# Replacements in an antibody Fv against a ThiS family protein

The target was a ThiS family protein from Clostridia.

Target sequence (residues cited without a prefix): MNITVQLYPPLKFPDGAEYHQLEVKEGLSIGDLLKRLEAEGAFGDYSYQAVFAMVENDVAINDYILKAGQTVKILLRPAGG

Starting Fv (heavy chain H: and light chain L:, each numbered sequentially): VH: QVQLVQSGAEVKKPGSSVKVSCKASGGSIRNYIISWVRQAPGQGLEWMGWILAVIDMANYAQKFQGRVIITADESSNTAYMELNSLKSEDTAVYYCAKRLFRIRNALSDDDDRDVDIWGQGTMVTVSS VL: DIVLTQTPLSLPVSLGDQASISCRSSQSLLDSDGDTDLHWYLQKPGQSPKLLIYKVSNRASGVPDRFSGSGSGTDFTLKISRVEAEDLGVYFCSQFTLYTDSTFGAGTKLELK

The predicted pose of the binder on its target:
Amino acid sequence: MNITVQLYPPLKFPDGAEYHQLEVKEGLSIGDLLKRLEAEGAFGDYSYQAVFAMVENDVAINDYILKAGQTVKILLRPAGG
Amino acid sequence: QVQLVQSGAEVKKPGSSVKVSCKASGGSIRNYIISWVRQAPGQGLEWMGWILAVIDMANYAQKFQGRVIITADESSNTAYMELNSLKSEDTAVYYCAKRLFRIRNALSDDDDRDVDIWGQGTMVTVSS
Amino acid sequence: DIVLTQTPLSLPVSLGDQASISCRSSQSLLDSDGDTDLHWYLQKPGQSPKLLIYKVSNRASGVPDRFSGSGSGTDFTLKISRVEAEDLGVYFCSQFTLYTDSTFGAGTKLELK
């Protein structure tokens, strides 16, 4: 299935893009996606633990199972917490 | 039904701190976005910050950064707002609010949206 | 920070009048998904604020259909087709996302002439 990943500044893909369309297997969780993106260098020096994910403007926590066609927005956690 | 019940009114001296509680019932505070909003007498609404306990994440309005601490205690199902270095300008009613918002997890579907719910407010008076 | 400017600040009406309240944002509230997190609240005297309209035009549960919201980008409007006594109070527009500071307009007092 295909999903779109959108990174919010200061996060960026290694090629400098703000978004990529990814082909992923069905049943992929947000947690699995974040670890994969970290391993692919998408967060630069940030760990996947410093970010959070949103789907359709709701927070998606690590056990959320992605659906085809979704856009995953990934942001740094706010400084307050 | 979700309800938010806040702690009682407080009278404080300048330079002190206040900690207002917001106890949830009818649901788990862990899964709510809890915002804190204040209203000075005869004035509008001013956002202070929010907490999302399930991922241990909080954000504060820049005006209150360094003076406000927002926390949640999941065992008591209660959120807290602590405001330090109080001034007379901090005299206000302080509200907690569960925002119209949901958390997407393994059990989520699109029917999981909640209603925006506000606590009754807590009057904090800062006077010498 | 996003500034919400409400006009008018005071709106005197007779019962049965149509009322219209404006909220202008200092920057576009349209997100990359085409969504807009602009909301309207009513605060009656001595009460907590209550949600009327969420995401520009959606009525909250139990809100009468005489209330309608519209707008896009930076300009938003709340309309009341026929004002009733229970509609009197202060109306606030608000914007909220997890990646911006939440803000409120200054409020519009709907009151009898």

All structures and binding effects were predicted by computation, and none was measured experimentally.

## Variant 1: H:M57L and H:R104V

The pair H:M57L and H:R104V was expected to reduce affinity relative to the starting design, which remained the reference. In CDR-H2, leucine kept the methionine's contacts with target residues F52, R77 and P78. In CDR-H3, H:R104 had formed salt bridges with E56 and D58 and hydrogen bonds to the backbone of V55, V59 and I61. Of these bonds, valine kept only the one to V59, and nearby H:A106 lost its hold on D63. Removing a long, positive side chain from an acidic patch was the likelier cause, although neither replacement was tried alone.

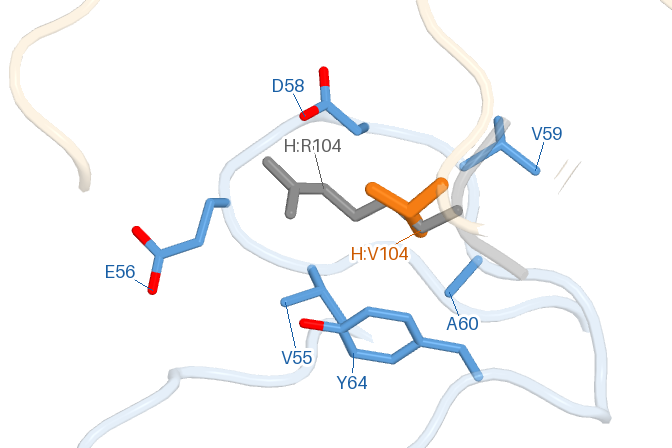
H:R104V is shown with the old side chain in gray, the new one in orange, and target residues V55, E56, D58, V59, A60 and Y64 in blue. These views use one predicted model apiece and draw its polar contacts as dashes; the text goes by what most predictions agree on, which may be fewer bonds.

## Variant 2: H:A58T and H:A106R

Together, H:A58T and H:A106R were computed to be about neutral, so the reference stood. In CDR-H2, threonine still hydrogen-bonded to the backbone of G81. In CDR-H3, H:A106 had rested against D63 and bonded to it through its backbone, whereas arginine only grazed that residue despite its opposite charge. The L:D31 salt bridge to K73 and the L:S32 hydrogen bond to Q6 also disappeared, with no evident net cost.

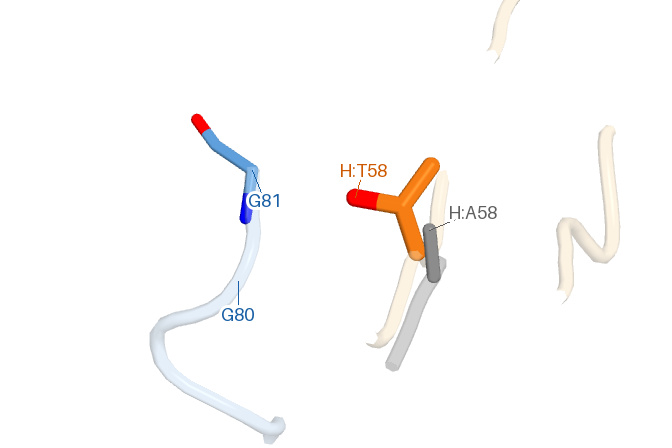
H:A58T is shown beside target residues G80 and G81.

## Variant 3: H:A106V

H:A106V was expected to make little difference and was not kept. Valine lay against D63 as alanine had, but without the backbone hydrogen bond. That bond therefore appeared dispensable in this setting.

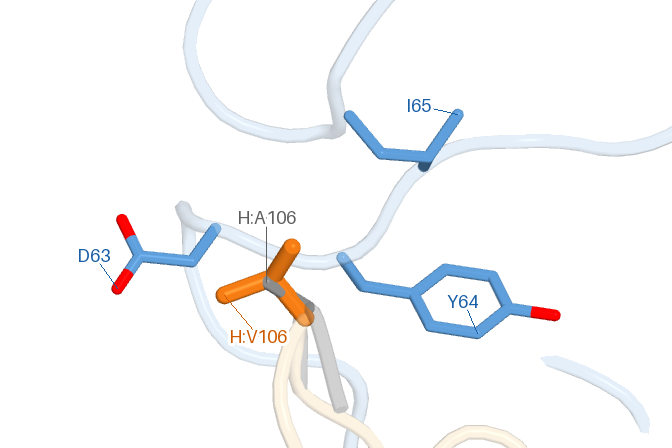
H:A106V is shown with target residues D63, Y64 and I65.

## Variant 4: H:S108Y and H:R113T

The CDR-H3 replacements H:S108Y and H:R113T were expected to enhance affinity, and this variant became the reference. Tyrosine retained the serine's contact with Y64 and reached D58 with a hydrogen bond. Neither residue at H:113 touched the target steadily. Elsewhere, H:R104 gained a hydrogen bond to Y64 and H:D110 a salt bridge to K67, while H:R102 stopped packing against D58. The larger ring may have helped seat the loop, but removing the arginine could also have altered its shape, so the credit belonged to the pair.

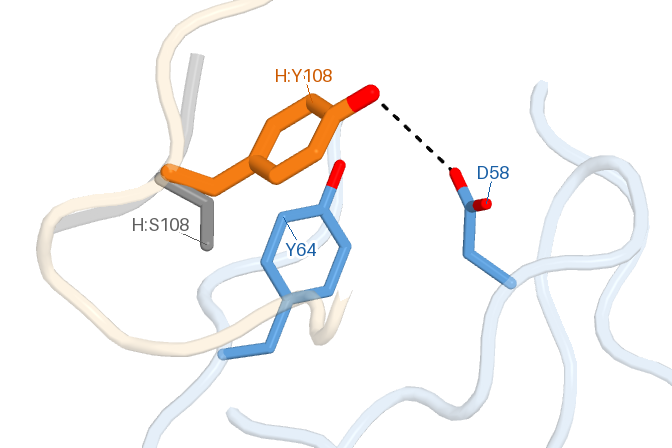
H:S108Y is shown with target residues D58 and Y64.

## Variant 5: H:A58G

Predicted affinity was essentially unchanged by H:A58G, and the reference kept its alanine. Both residues only brushed P78, G80 and G81 at the target's C-terminus, suggesting that the methyl group contributed little.

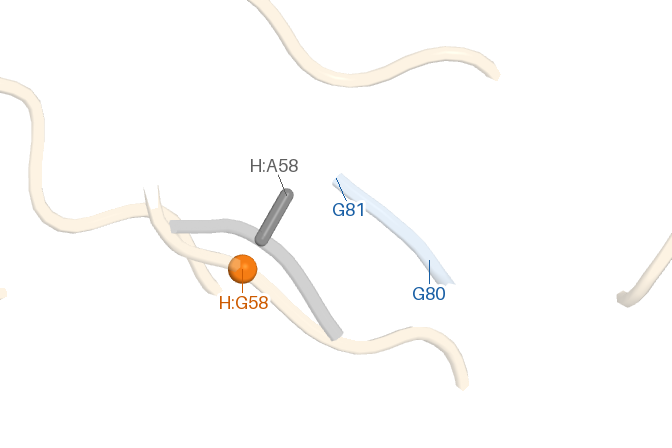
H:A58G is shown next to target residues G80 and G81.

## Variant 6: H:I103V

H:I103V in CDR-H3 was computed to be favorable and was carried into the reference. Isoleucine had touched both V59 and I61, while valine touched only I61. However, H:R102 gained a main-chain hydrogen bond with V59, and H:F101 came into contact with M54. A slightly smaller, still β-branched side chain may have let the loop pair more closely with the target strand.

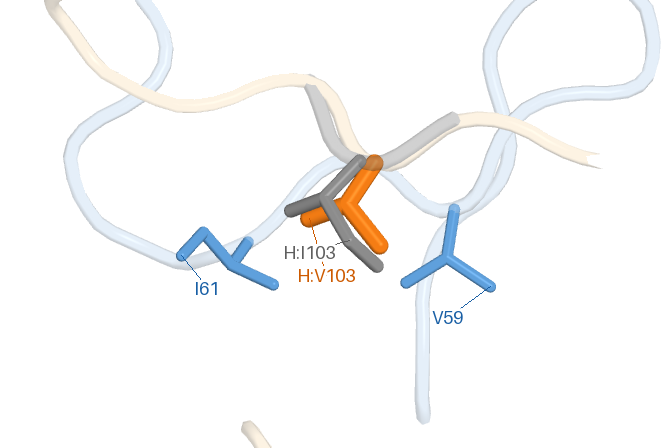
H:I103V is shown with target residues V59 and I61.

## Variant 7: H:A106P

H:A106P was expected to hurt binding greatly and was dropped. Proline stayed against D63 but, lacking an amide hydrogen, could not donate a backbone hydrogen bond. Valine had lost the bond to D63 without penalty in an earlier reference, so that loss alone seemed an insufficient explanation. Here H:F101 also came away from D58 and V59, and H:V103 from I61, suggesting that the rigid ring distorted the loop more widely.

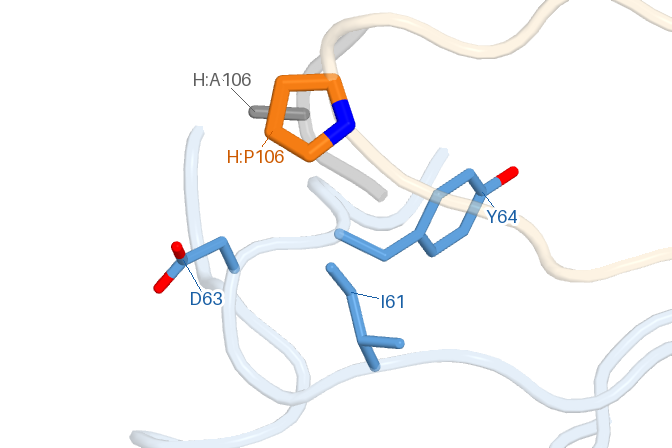
H:A106P is shown with target residues I61, D63 and Y64.

## Variant 8: H:A58I

The computed effect of H:A58I was negligible, leaving the reference as it was. Isoleucine made only glancing contact with P78 and G80, much as alanine had with the same tail. Alongside the glycine and threonine results, this suggested that side-chain size mattered little here.

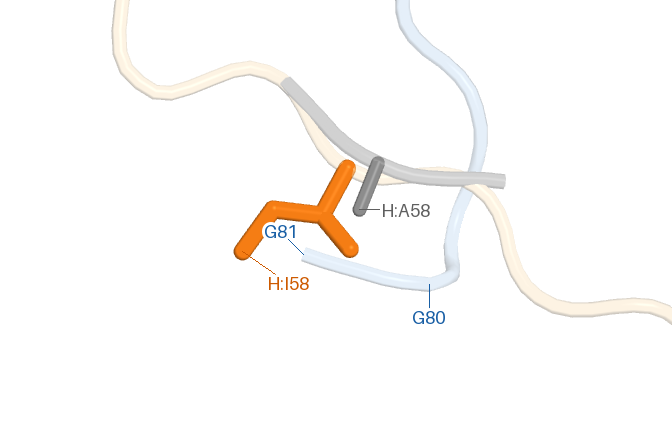
H:A58I is shown beside target residues G80 and G81.

## Variant 9: H:N105S

In CDR-H3, H:N105S was computed to be unfavorable and was not adopted. Serine touched I61 just as asparagine had, and the differences lay elsewhere. H:R104 lost its hydrogen bond to Y64, H:Y108 lost its packing there, and the K67 salt bridge passed from H:D110 to H:D109. Asparagine may thus have helped position its neighbors around Y64.

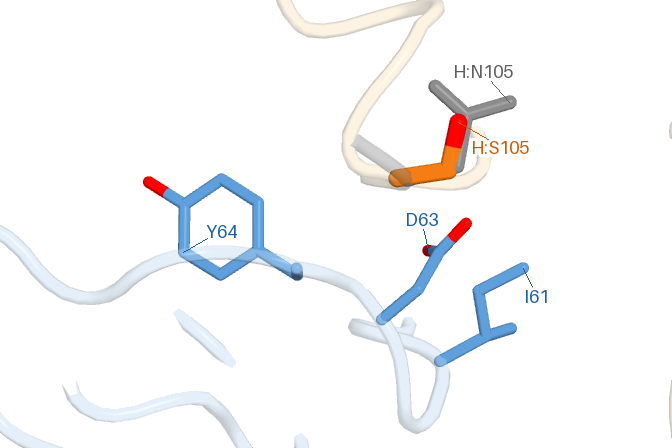
H:N105S is shown with target residues I61, D63 and Y64.

## Variant 10: L:D37N

L:D37N in CDR-L1 was expected to help, and it joined the reference. Aspartate and asparagine both lay at the edge of contact with N57. H:R102 gained a backbone hydrogen bond to D58, although H:F101 lost contact with M54, D58 and V59, and L:D35 came close to the similarly charged E56. Removing a negative charge near the acidic E56 and D58 may have eased repulsion, but these mixed contact changes did not clearly explain the gain.

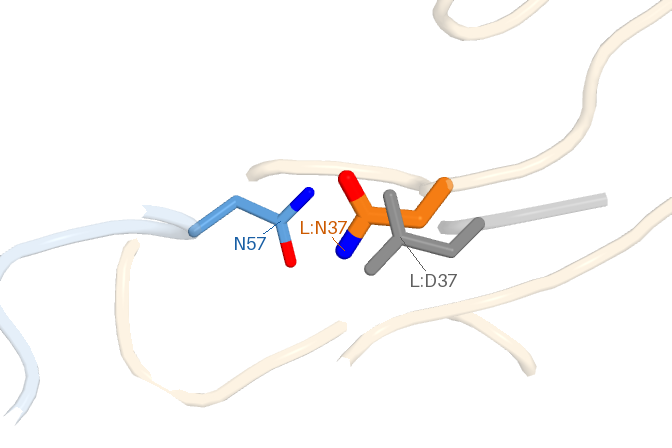
L:D37N is shown with target residue N57.

## Variant 11: H:R102Y and H:T113R

Combining H:R102Y with the reversion H:T113R was expected to reduce affinity sharply, so neither was retained. Tyrosine preserved the arginine's packing against D58 and its backbone bonds to D58 and V59, but could not replace the salt bridge to D58. H:113 again made no steady contact, and L:D35 gained a hydrogen bond to N57. The lost charge pair was a plausible cause, though this variant could not separate the two replacements.

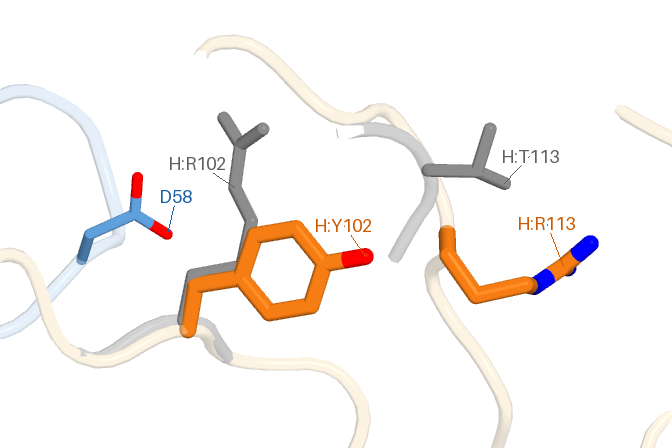
H:R102Y and H:T113R are shown with target residue D58.

## Variant 12: L:Y99M

L:Y99M in CDR-L3 was expected to neither help nor hurt, and the reference was unchanged. Tyrosine had covered Y8, M54 and L75, whereas methionine reached only L75. The L:S32 hydrogen bond to Q6 was also lost. This largely hydrophobic patch apparently did not require an aromatic partner.

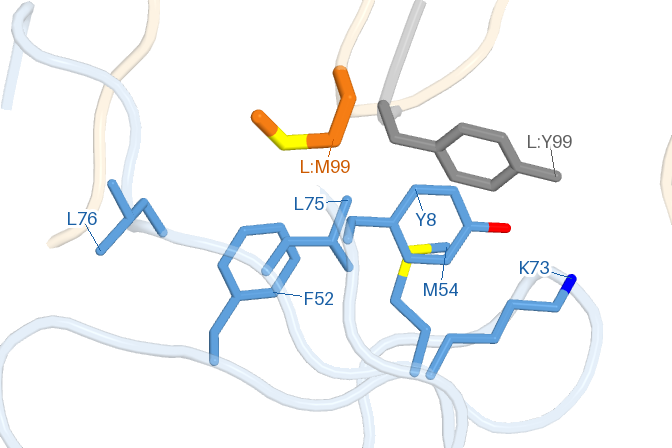
L:Y99M is shown among target residues Y8, F52, M54, K73, L75 and L76.

## Variant 13: H:N105G

H:N105G was computed to be strongly unfavorable and was set aside. Asparagine's packing against I61 gave way to faint contacts with I61, D63 and Y64. H:A106 lost both its bond and its packing with D63, while H:R104 traded its hydrogen bond to Y64 for contacts with V55 and E56. As with serine, the arrangement around Y64 was disturbed. Glycine's flexibility and lack of a side chain may explain the larger penalty.

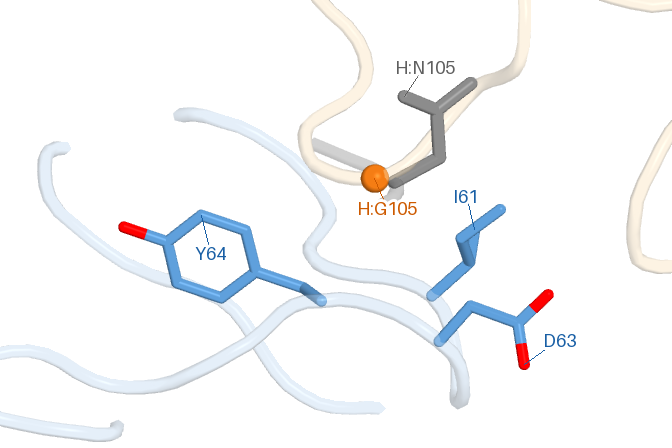
H:N105G is shown with target residues I61, D63 and Y64.

## Variant 14: H:R102Y

On its own, H:R102Y was expected to hurt severely, and the reference kept its arginine. The backbone bonds and packing survived again, and the only contact lost was the salt bridge to D58. This replacement was therefore enough for a large predicted loss without H:T113R, which pointed to the importance of a positive charge facing D58.

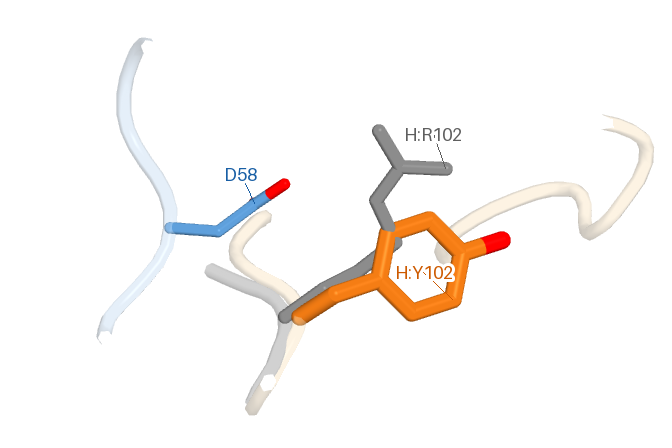
H:R102Y is shown beside target residue D58.

## Variant 15: H:N105S and L:Y99M

A large drop in affinity was expected from H:N105S with L:Y99M, and the pair was not kept. Serine still touched I61, and methionine this time matched the tyrosine's contacts with Y8, M54 and L75. H:Y108 lost its packing against Y64, as in variant 9, and L:D35 moved away from E56. The penalty exceeded that of either replacement alone, although H:N105S had been tried on an earlier reference. The contacts did not account for its size.

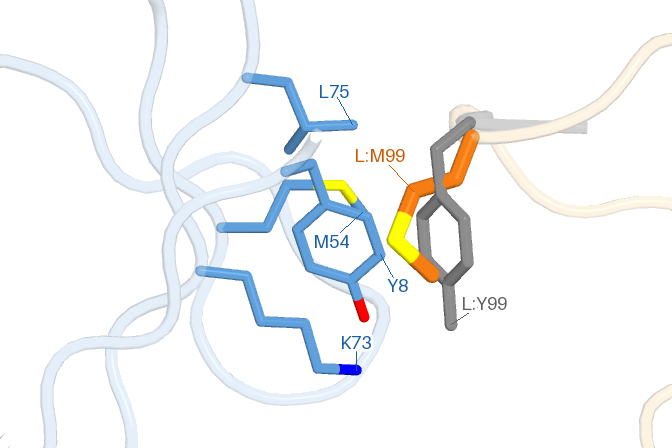
L:Y99M is shown with target residues Y8, M54, K73 and L75.

## Final design: H:I103V, H:S108Y, H:R113T and L:D37N

Variant 10 was the best design overall, combining L:D37N with the replacements from variants 4 and 6. It was computed to be far more favorable than the starting design, and its interface was predicted with confidence.

Final sequence: VH: QVQLVQSGAEVKKPGSSVKVSCKASGGSIRNYIISWVRQAPGQGLEWMGWILAVIDMANYAQKFQGRVIITADESSNTAYMELNSLKSEDTAVYYCAKRLFRVRNALYDDDDTDVDIWGQGTMVTVSS VL: DIVLTQTPLSLPVSLGDQASISCRSSQSLLDSDGDTNLHWYLQKPGQSPKLLIYKVSNRASGVPDRFSGSGSGTDFTLKISRVEAEDLGVYFCSQFTLYTDSTFGAGTKLELK

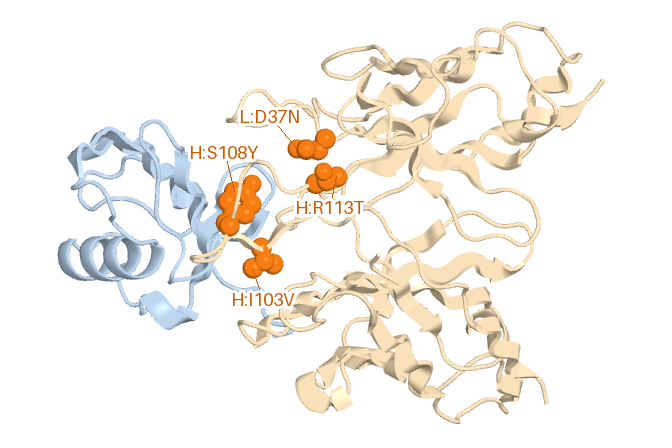
The whole final complex is shown with the target in pale blue, the binder in pale orange, and the side chains that differ from the start as orange spheres.

## What this target wants from a binder

The predictions favored a CDR-H3 that paired its backbone with V59 and I61 and presented positive charge to E56 and D58. Arginine at H:102 had the most direct support, while the case for arginine at H:104 rested on its contacts and a double replacement. Valine was preferred to isoleucine at H:103, and asparagine to serine or glycine at H:105. Tyrosine at H:108, lying against Y64, was favored together with threonine at H:113, and neutral asparagine was favored over aspartate at L:37.

Around this core, hydrophobic CDR-H2 residues H:W50, H:L52, H:V54, H:I55 and H:M57 covered F52, V59, I61 and P78, though they were scarcely varied. L:L98 and L:Y99 met the patch around M54. H:58 tolerated small and bulky side chains alike, and L:99 accepted methionine as a single replacement. The predictions argued against removing the arginines facing the acidic patch, shortening H:N105, or placing proline at H:106.